# Mutating a minibinder against a DUF4440 domain-containing protein

The target, a DUF4440 domain-containing protein from Alphaproteobacteria: MTRIGQPDDTAQTPETAETDLLRQLTACETSVWEALVEGDADADAAALCDSFLGVYADGFAGKSDHCGQLGSGPTVTSYRLSLLRARALGCDHALLSYRADFTRPGQRAPEAMFVSSIWQRQTRQGARHPAPLWRNIFSQDTPADPADPEAAPPVG

The starting minibinder, 91 residues long: MEKSEKITVKIDGKDKIVDVDIQENSKGYNIPLFFPDGNAIMLYDRRPKDSKKKKPLEPENVRAVYVTTDGQKELKKEDLKQLLKAIEKLL

Modelled complex:
Amino acid sequence: MTRIGQPDDTAQTPETAETDLLRQLTACETSVWEALVEGDADADAAALCDSFLGVYADGFAGKSDHCGQLGSGPTVTSYRLSLLRARALGCDHALLSYRADFTRPGQRAPEAMFVSSIWQRQTRQGARHPAPLWRNIFSQDTPADPADPEAAPPVG
Amino acid sequence: MEKSEKITVKIDGKDKIVDVDIQENSKGYNIPLFFPDGNAIMLYDRRPKDSKKKKPLEPENVRAVYVTTDGQKELKKEDLKQLLKAIEKLL
């Protein structure tokens, strides 16, 4: 008999939608790392949900803890994000996982970690928002060895 | 100031129409650019605001993070130069 026609409410293929998601979340995550580099507590706060939960080696942190660390200035000198991947967790949430290699002020030794961040879509169509459409509700660091075999391939 | 625009830029030899969002804050400008292919460029303009002689945007005085489907990549300096010229007209 007839297949019931469904309205197509998405114009994207799964790979195109996943690529779009990865870009948006990477841009959002980058905004947080730049806030750490600049010591910009306002930019940091703009990226976080009021209900933000951070899970770190020294314990749990809320939004005020996360932004408060910037009260004494920047906490990161330089960073590079790599191995990024994104997954939708339903229609209003998504997971970004990646590796960060970074240095801290006053320290020459590099540090590394794998990070998982969950972002919540802040949607209302037609709303005028100076802030990103996503806000971070969860972040967890897993320490990594900065000396892992990440040697760049020889330039040919 | 807050401004959203579409501009045409050349990246890797191809013209692309990108969505630009210009966000001013106390440190300067945060300028995300979203490409139709899913790539993004995050620009951070931190030139001194109170300088009587404002330097133009150049690769040496702006922080740029180029995000692709394969992760963060280096943006060719020539692509960045022409991009910065287009962005400066919006500021």

The site lay along a target helix bearing Arg23, Gln24, Thr26, Ala27, Thr30, Ser31, Glu34 and Glu38. Around it were the target's stretch from Asp40 to Ala46, a strand carrying Tyr79 to Leu81, and a loop around Pro130. All structures and binding outcomes here were predicted from modeled complexes, not measured.

The starting binder had no convincing placement on the target. Each mutant was made from the template, meaning the best design up to that point.

## The binder's fourth and fifth strands and nearby loops

The A40W+T68D mutant was predicted to bind the target worse than the starting template. It put a bulky indole on the binder's fourth strand and a negative charge in the loop after the fifth. Neither design docked reliably, so no contact could account for the loss.

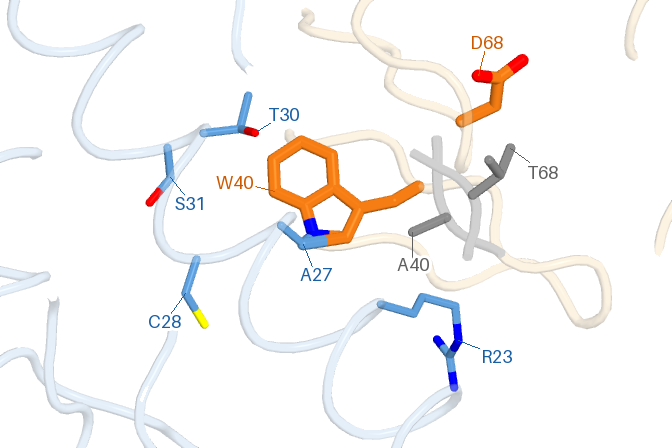
A40W+T68D near target Arg23, Ala27 and Thr30, with old side chains in gray, new ones in orange and target residues in blue. Throughout, dashed lines are the polar contacts of just the one model drawn; the text counts only contacts that most of the models share.

After N39Q+R63Y, the binder was expected to hold the target more loosely than the template did. An amide on the fourth strand grew by one methylene, and the fifth strand traded a positive charge for an aromatic ring. The binding mode stayed uncertain.

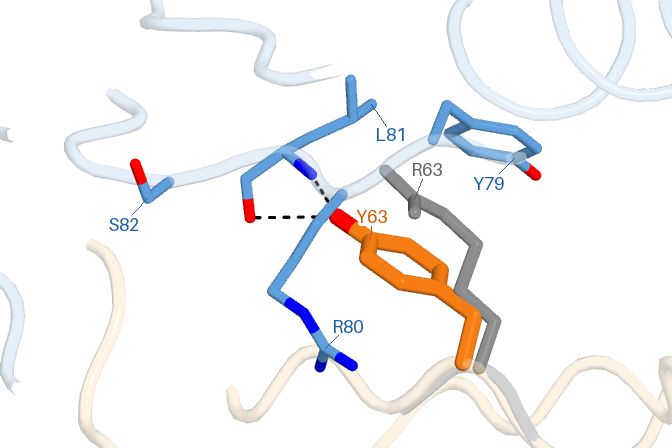
R63Y beside target Tyr79, Arg80 and Leu81, with the old binder superposed on the new pose.

M42F+Q72F likely disfavored complex formation, going by the model. Rigid rings replaced the binder's flexible Met42 and polar Gln72, but the added aromatic surface did not settle it onto the target.

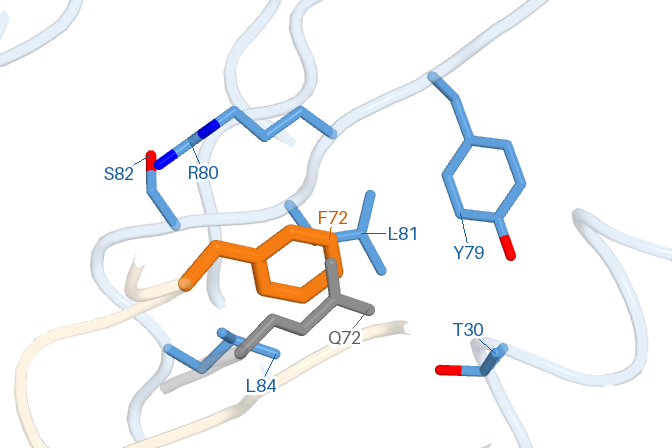
Q72F with target Tyr79, Arg80, Leu81 and Leu84.

The computed grip of the E2Y+Y44F mutant on the target loosened. The binder gained a tyrosine near its amino terminus and lost the hydroxyl of Tyr44 on the fourth strand. Without a trustworthy complex, the two effects could not be untangled.

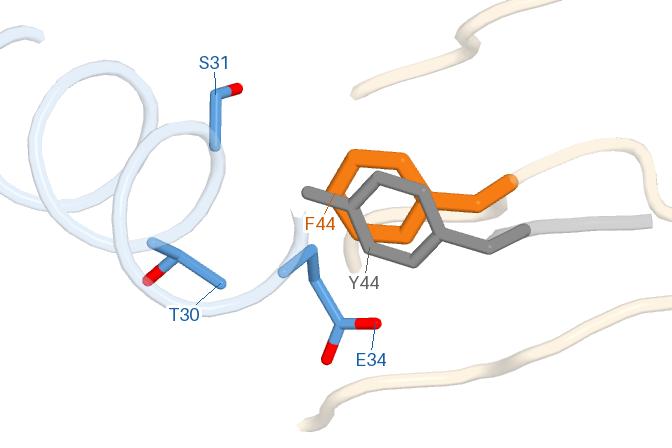
Y44F with target Thr30, Ser31 and Glu34.

According to the prediction, the D37Y+R46K mutant bound worse than the template. Both mutations fell in binder loops, one removing a carboxylate and the other exchanging a guanidinium for an amine. Again the placement was too doubtful to supply a reason.

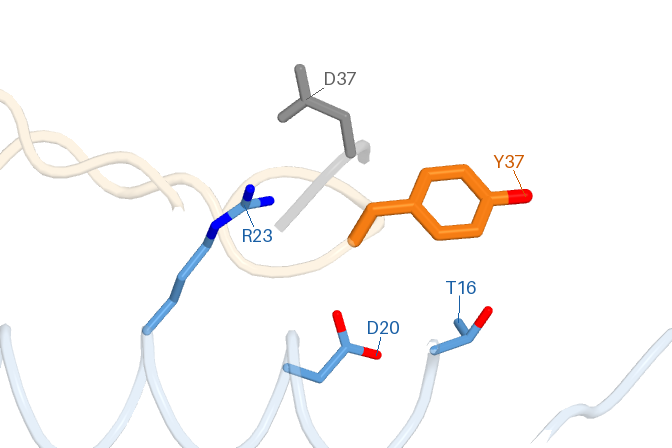
D37Y near target Thr16, Asp20 and Arg23.

The V67S+T68M mutant was predicted to bind about as well as the template. A small hydroxyl side chain on the fifth strand and a methionine next door left the binder without a defined position, and the starting sequence remained the template.

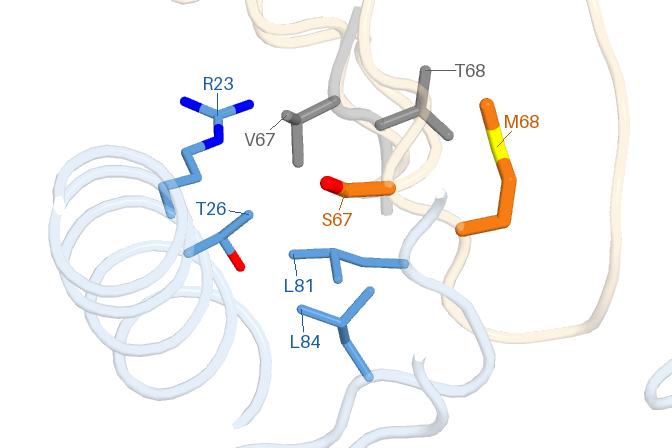
V67S+T68M near target Arg23, Thr26, Leu81 and Leu84.

After Y44F+V67Y, the modeled binder held the target far more tightly than the template did, and both mutations were carried forward. A well-defined complex now appeared. Binder Phe44 lay against target Thr30 and Glu34, while binder Tyr67 nestled among target Thr26, Thr30, Leu81 and Leu84 and hydrogen-bonded to Thr30.

Tyrosine presumably spanned the space between the target's helix and strand as valine or serine could not, with its hydroxyl helping to fix the register. Y44F had not sufficed alongside E2Y, which suggested that Tyr67 mattered, though neither mutation was tested alone.

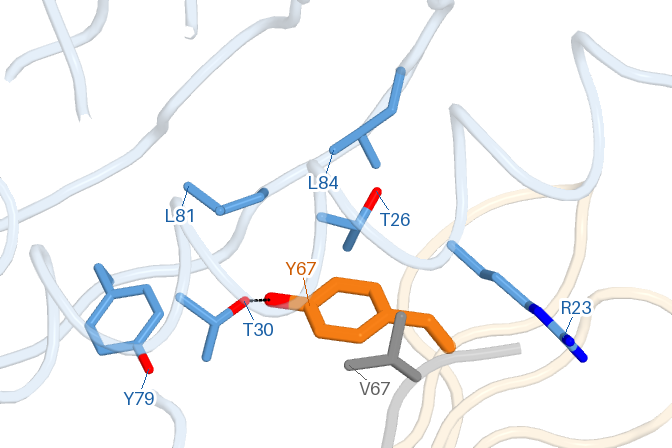
V67Y among target Thr26, Thr30, Leu81 and Leu84.

## Along the target helix

I17D+R46Q was predicted to disfavor complex formation strongly. Binder position 17, on the second strand, made no lasting target contact as either residue. Binder Arg46 had formed a salt bridge with target Glu38, which glutamine reduced to a hydrogen bond. New packing of binder Met42 against target Thr26, and binder Phe44 against target Ser31, did not compensate. Losing a positive charge beside an acidic patch was a plausible cause, although aspartate, a poor strand former, may also have hurt the binder's fold.

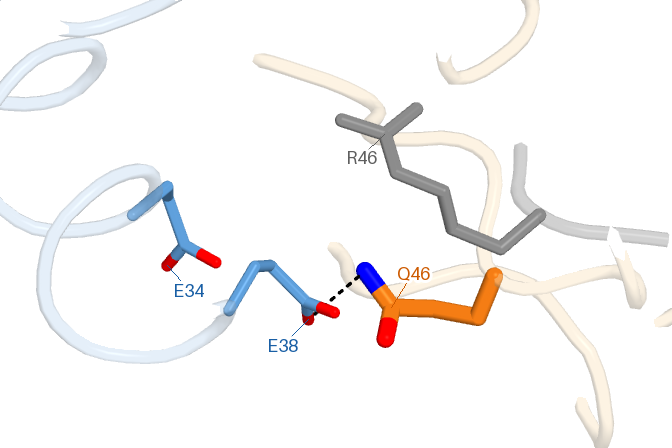
R46Q with target Glu34 and Glu38.

The predicted grip of the D37S+F44L mutant loosened sharply. Binder Asp37 had only grazed target Thr19, whereas Phe44 had covered target Thr30 and Glu34, and the mutant no longer docked convincingly. F44L was the likelier culprit, since leucine keeps the hydrophobicity but lacks the broad, flat face of a ring.

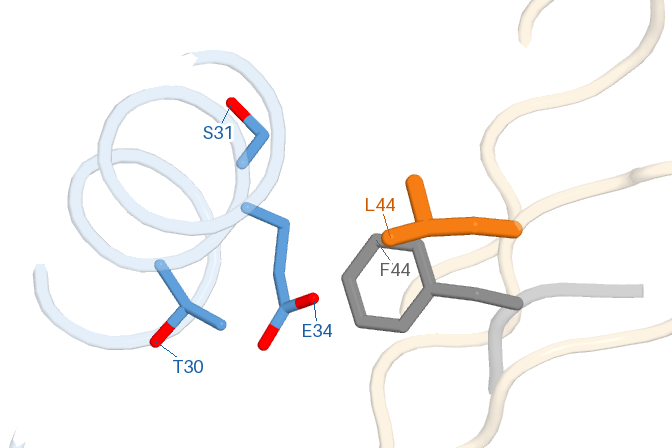
F44L beside target Thr30, Ser31 and Glu34.

According to the prediction, the F44Y+Y67F mutant bound far worse than the template. In effect, a hydroxyl moved from one binder ring to the other, and the defined complex was lost. Phe67 could not hydrogen-bond to target Thr30, and Tyr44 brought a polar group back to a ring that had rested on target Thr30 and Glu34. Either could have done the damage.

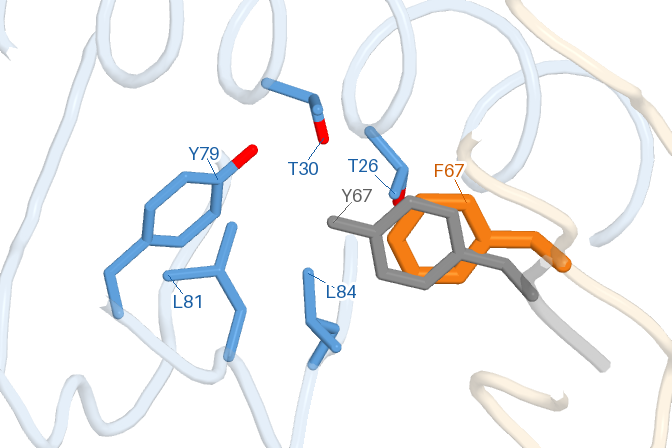
Y67F among target Thr26, Thr30, Tyr79, Leu81 and Leu84.

## The target loop around Pro130

The D21Y mutant was predicted to bind the target better, and it became the template. On the binder's second strand, Asp21 had leaned on target Pro130, whereas tyrosine met target Ala131. Elsewhere, binder Phe44 added packing against target Ser31, and binder Arg46 against target Glu38. As a lone mutation, D21Y earned the credit. A ring probably suited this proline- and alanine-bearing loop better than a carboxylate, though the benefit may also have come from closer seating on the helix.

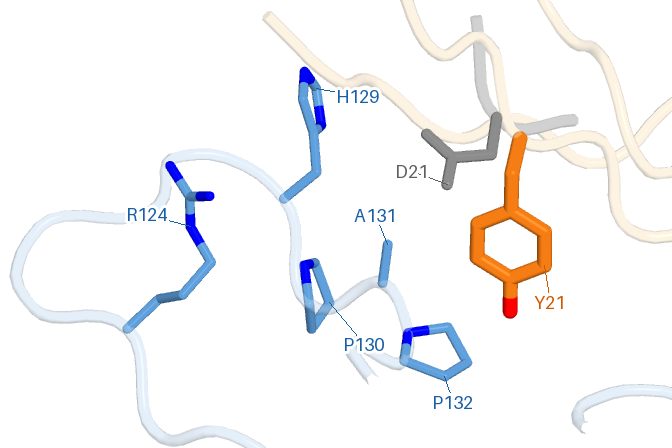
D21Y beside target His129, Pro130, Ala131 and Pro132.

## The helix face from Arg23 to Glu34

After A40K+M42N, the binder was expected to hold the target far more loosely than the template did. On the binder's fourth strand, Ala40 had just brushed target Arg23, and Met42 had covered target Ala27 and Thr30. The mutant had no reliable placement. Asparagine probably made a poor cover for those methyl groups, and lysine may have been repelled by the target arginine.

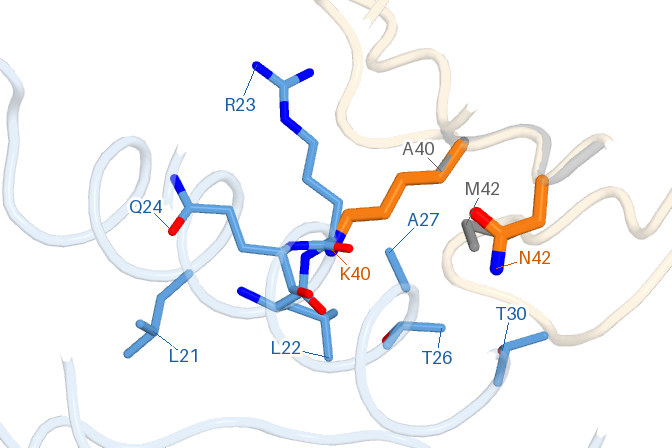
A40K+M42N superposed on the earlier design's pose, with target Arg23, Thr26, Ala27 and Thr30.

F34V+G71A strongly disfavored complex formation in the model. Phe34, on the binder's third strand, had stretched across target Arg23, Gln24 and Ala27, but valine reached only Arg23. Binder Gly71 had skimmed target Leu81, Ser82 and Leu84; alanine settled against Ser82, and neighboring binder Asp70 gained backbone hydrogen bonds to target Leu83 and Leu84. The lost aromatic coverage may have outweighed these additions, or the loop may have needed glycine's flexibility.

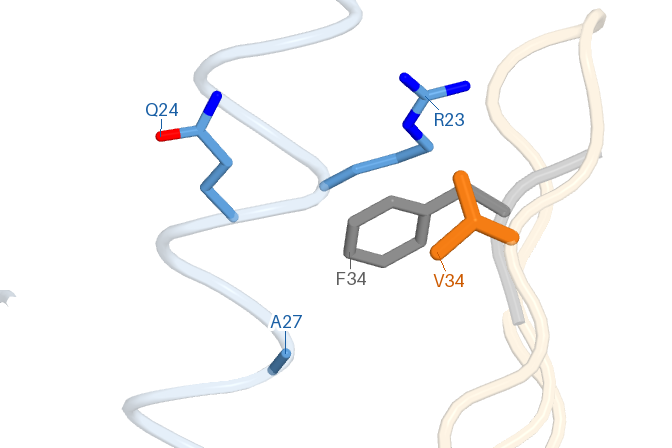
F34V with target Arg23, Gln24 and Ala27.

The computed grip of the F34Y+N39S mutant loosened. Binder Tyr34 kept the ring's contacts with target Arg23, Gln24 and Ala27, while Ser39 gave up the light touch that Asn39 had on Arg23. So small a difference did not clearly explain the result, although partly burying a new hydroxyl can carry a cost.

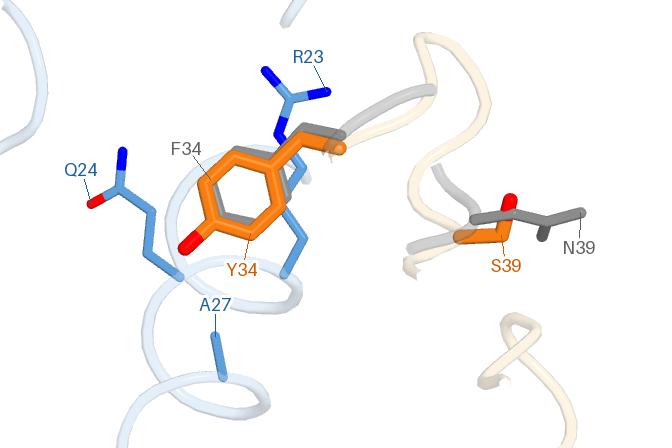
F34Y+N39S beside target Arg23, Gln24 and Ala27.

According to the prediction, the F44Y+Q72I mutant bound far worse than the template. Binder Phe44 had lain over target Thr30, Ser31 and Glu34, while binder Gln72 had rested against target Arg80 and hydrogen-bonded to the Leu81 backbone through both main chain and side chain. The mutant lost its defined binding mode. Both returns to Tyr44 had now ended this way, hinting that the hydroxyl was unwelcome, but isoleucine also removed a hydrogen-bonding amide.

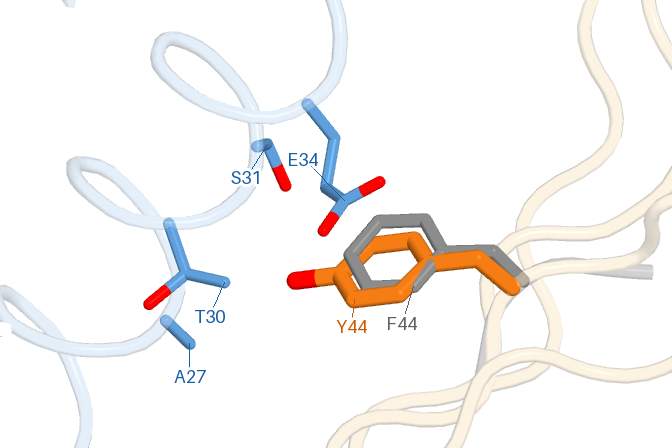
F44Y superposed on the earlier design's pose, with target Ala27, Thr30, Ser31 and Glu34.

The K3Q+A40L mutant was predicted to bind better, and it replaced the template. Near the binder's amino terminus, position 3 moved its contact from target His129 to Pro130. Where binder Ala40 had scarcely reached target Arg23, leucine fitted against target Thr26 and Ala27. A medium-sized aliphatic side chain plausibly filled this spot without the bulk of tryptophan or the charge of lysine, though each of these came with a second mutation.

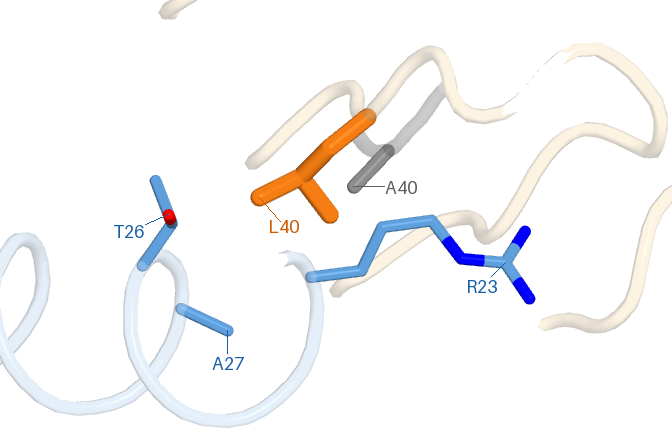
A40L with target Arg23, Thr26 and Ala27.

## The acidic end of the site

After N25F+N30H, the modeled binder held the target more tightly than the template did, and both mutations were kept. Asn25, on the binder's second strand, had had no steady partner, whereas phenylalanine lay against target Ala43 and Ala46. On the third strand, Asn30 had only grazed target Ser31, but histidine both packed against and hydrogen-bonded to target Ser31 and Glu38.

The binder also shifted. Its Ser26 gained hydrogen bonds to target Asp40 and Asp42, and its Lys27 met target Glu38. In exchange, binder Tyr21, Arg46 and Val65 lost their packing on target Ala131, Glu38 and Thr30, respectively. A ring over alanine methyls and an imidazole among polar groups both made chemical sense, but their contributions could not be separated from each other or from the shift.

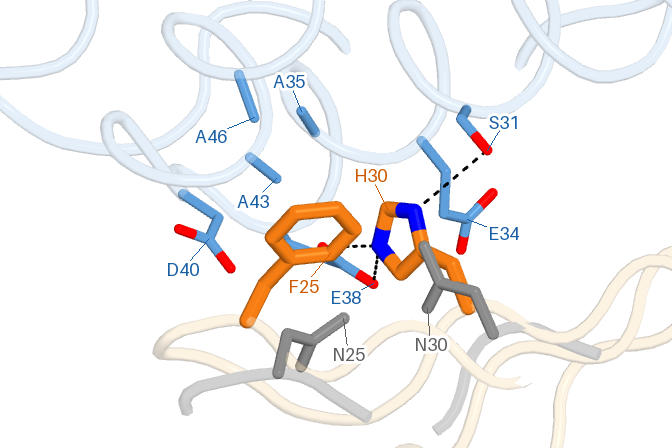
N25F+N30H with target Ser31, Glu38, Asp40, Ala43 and Ala46.

## The whole interface

That mutant was the best design overall: MEQSEKITVKIDGKDKIVDVYIQEFSKGYHIPLFFPDGNLIMLFDRRPKDSKKKKPLEPENVRAVYYTTDGQKELKKEDLKQLLKAIEKLL

It carried K3Q+D21Y+N25F+N30H+A40L+Y44F+V67Y and was predicted to bind far better than the start, with a confidently modeled interface.

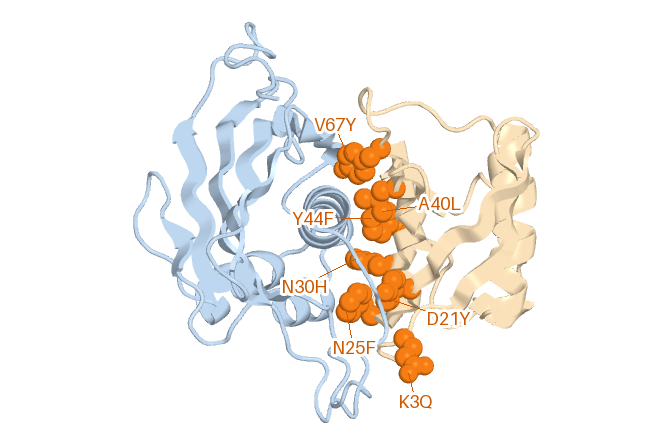
The final complex, with the target in pale blue, the binder in pale orange and side chains that differ from the start as orange spheres.

The predictions favored a largely nonpolar binder sheet laid across the target helix. Binder Phe34 covered target Arg23, Gln24 and Ala27; Leu40 and Met42 between them covered target Thr26, Ala27 and Thr30; and Phe44 covered target Thr30, Ser31 and Glu34. At binder position 67 they favored tyrosine, which offered both packing and a hydrogen bond to target Thr30. At the edges, the preferred binder had Phe25 over the target's alanines and kept Tyr21, although that residue's loop contact did not survive the shift.

Toward the acidic end, polar and basic partners were favored. Binder His30 bonded to target Ser31 and Glu38, and binder Arg46 and Arg63 ended up in salt bridges with target Glu34.

The warnings all came from paired mutations, so they were less certain individually. The predictions argued against shrinking the binder's rings at 34 and 44 or adding hydroxyls to them, placing charged or polar residues at 40 and 42, and removing the Tyr67 hydroxyl, the Gln72 amide or the Arg46 charge.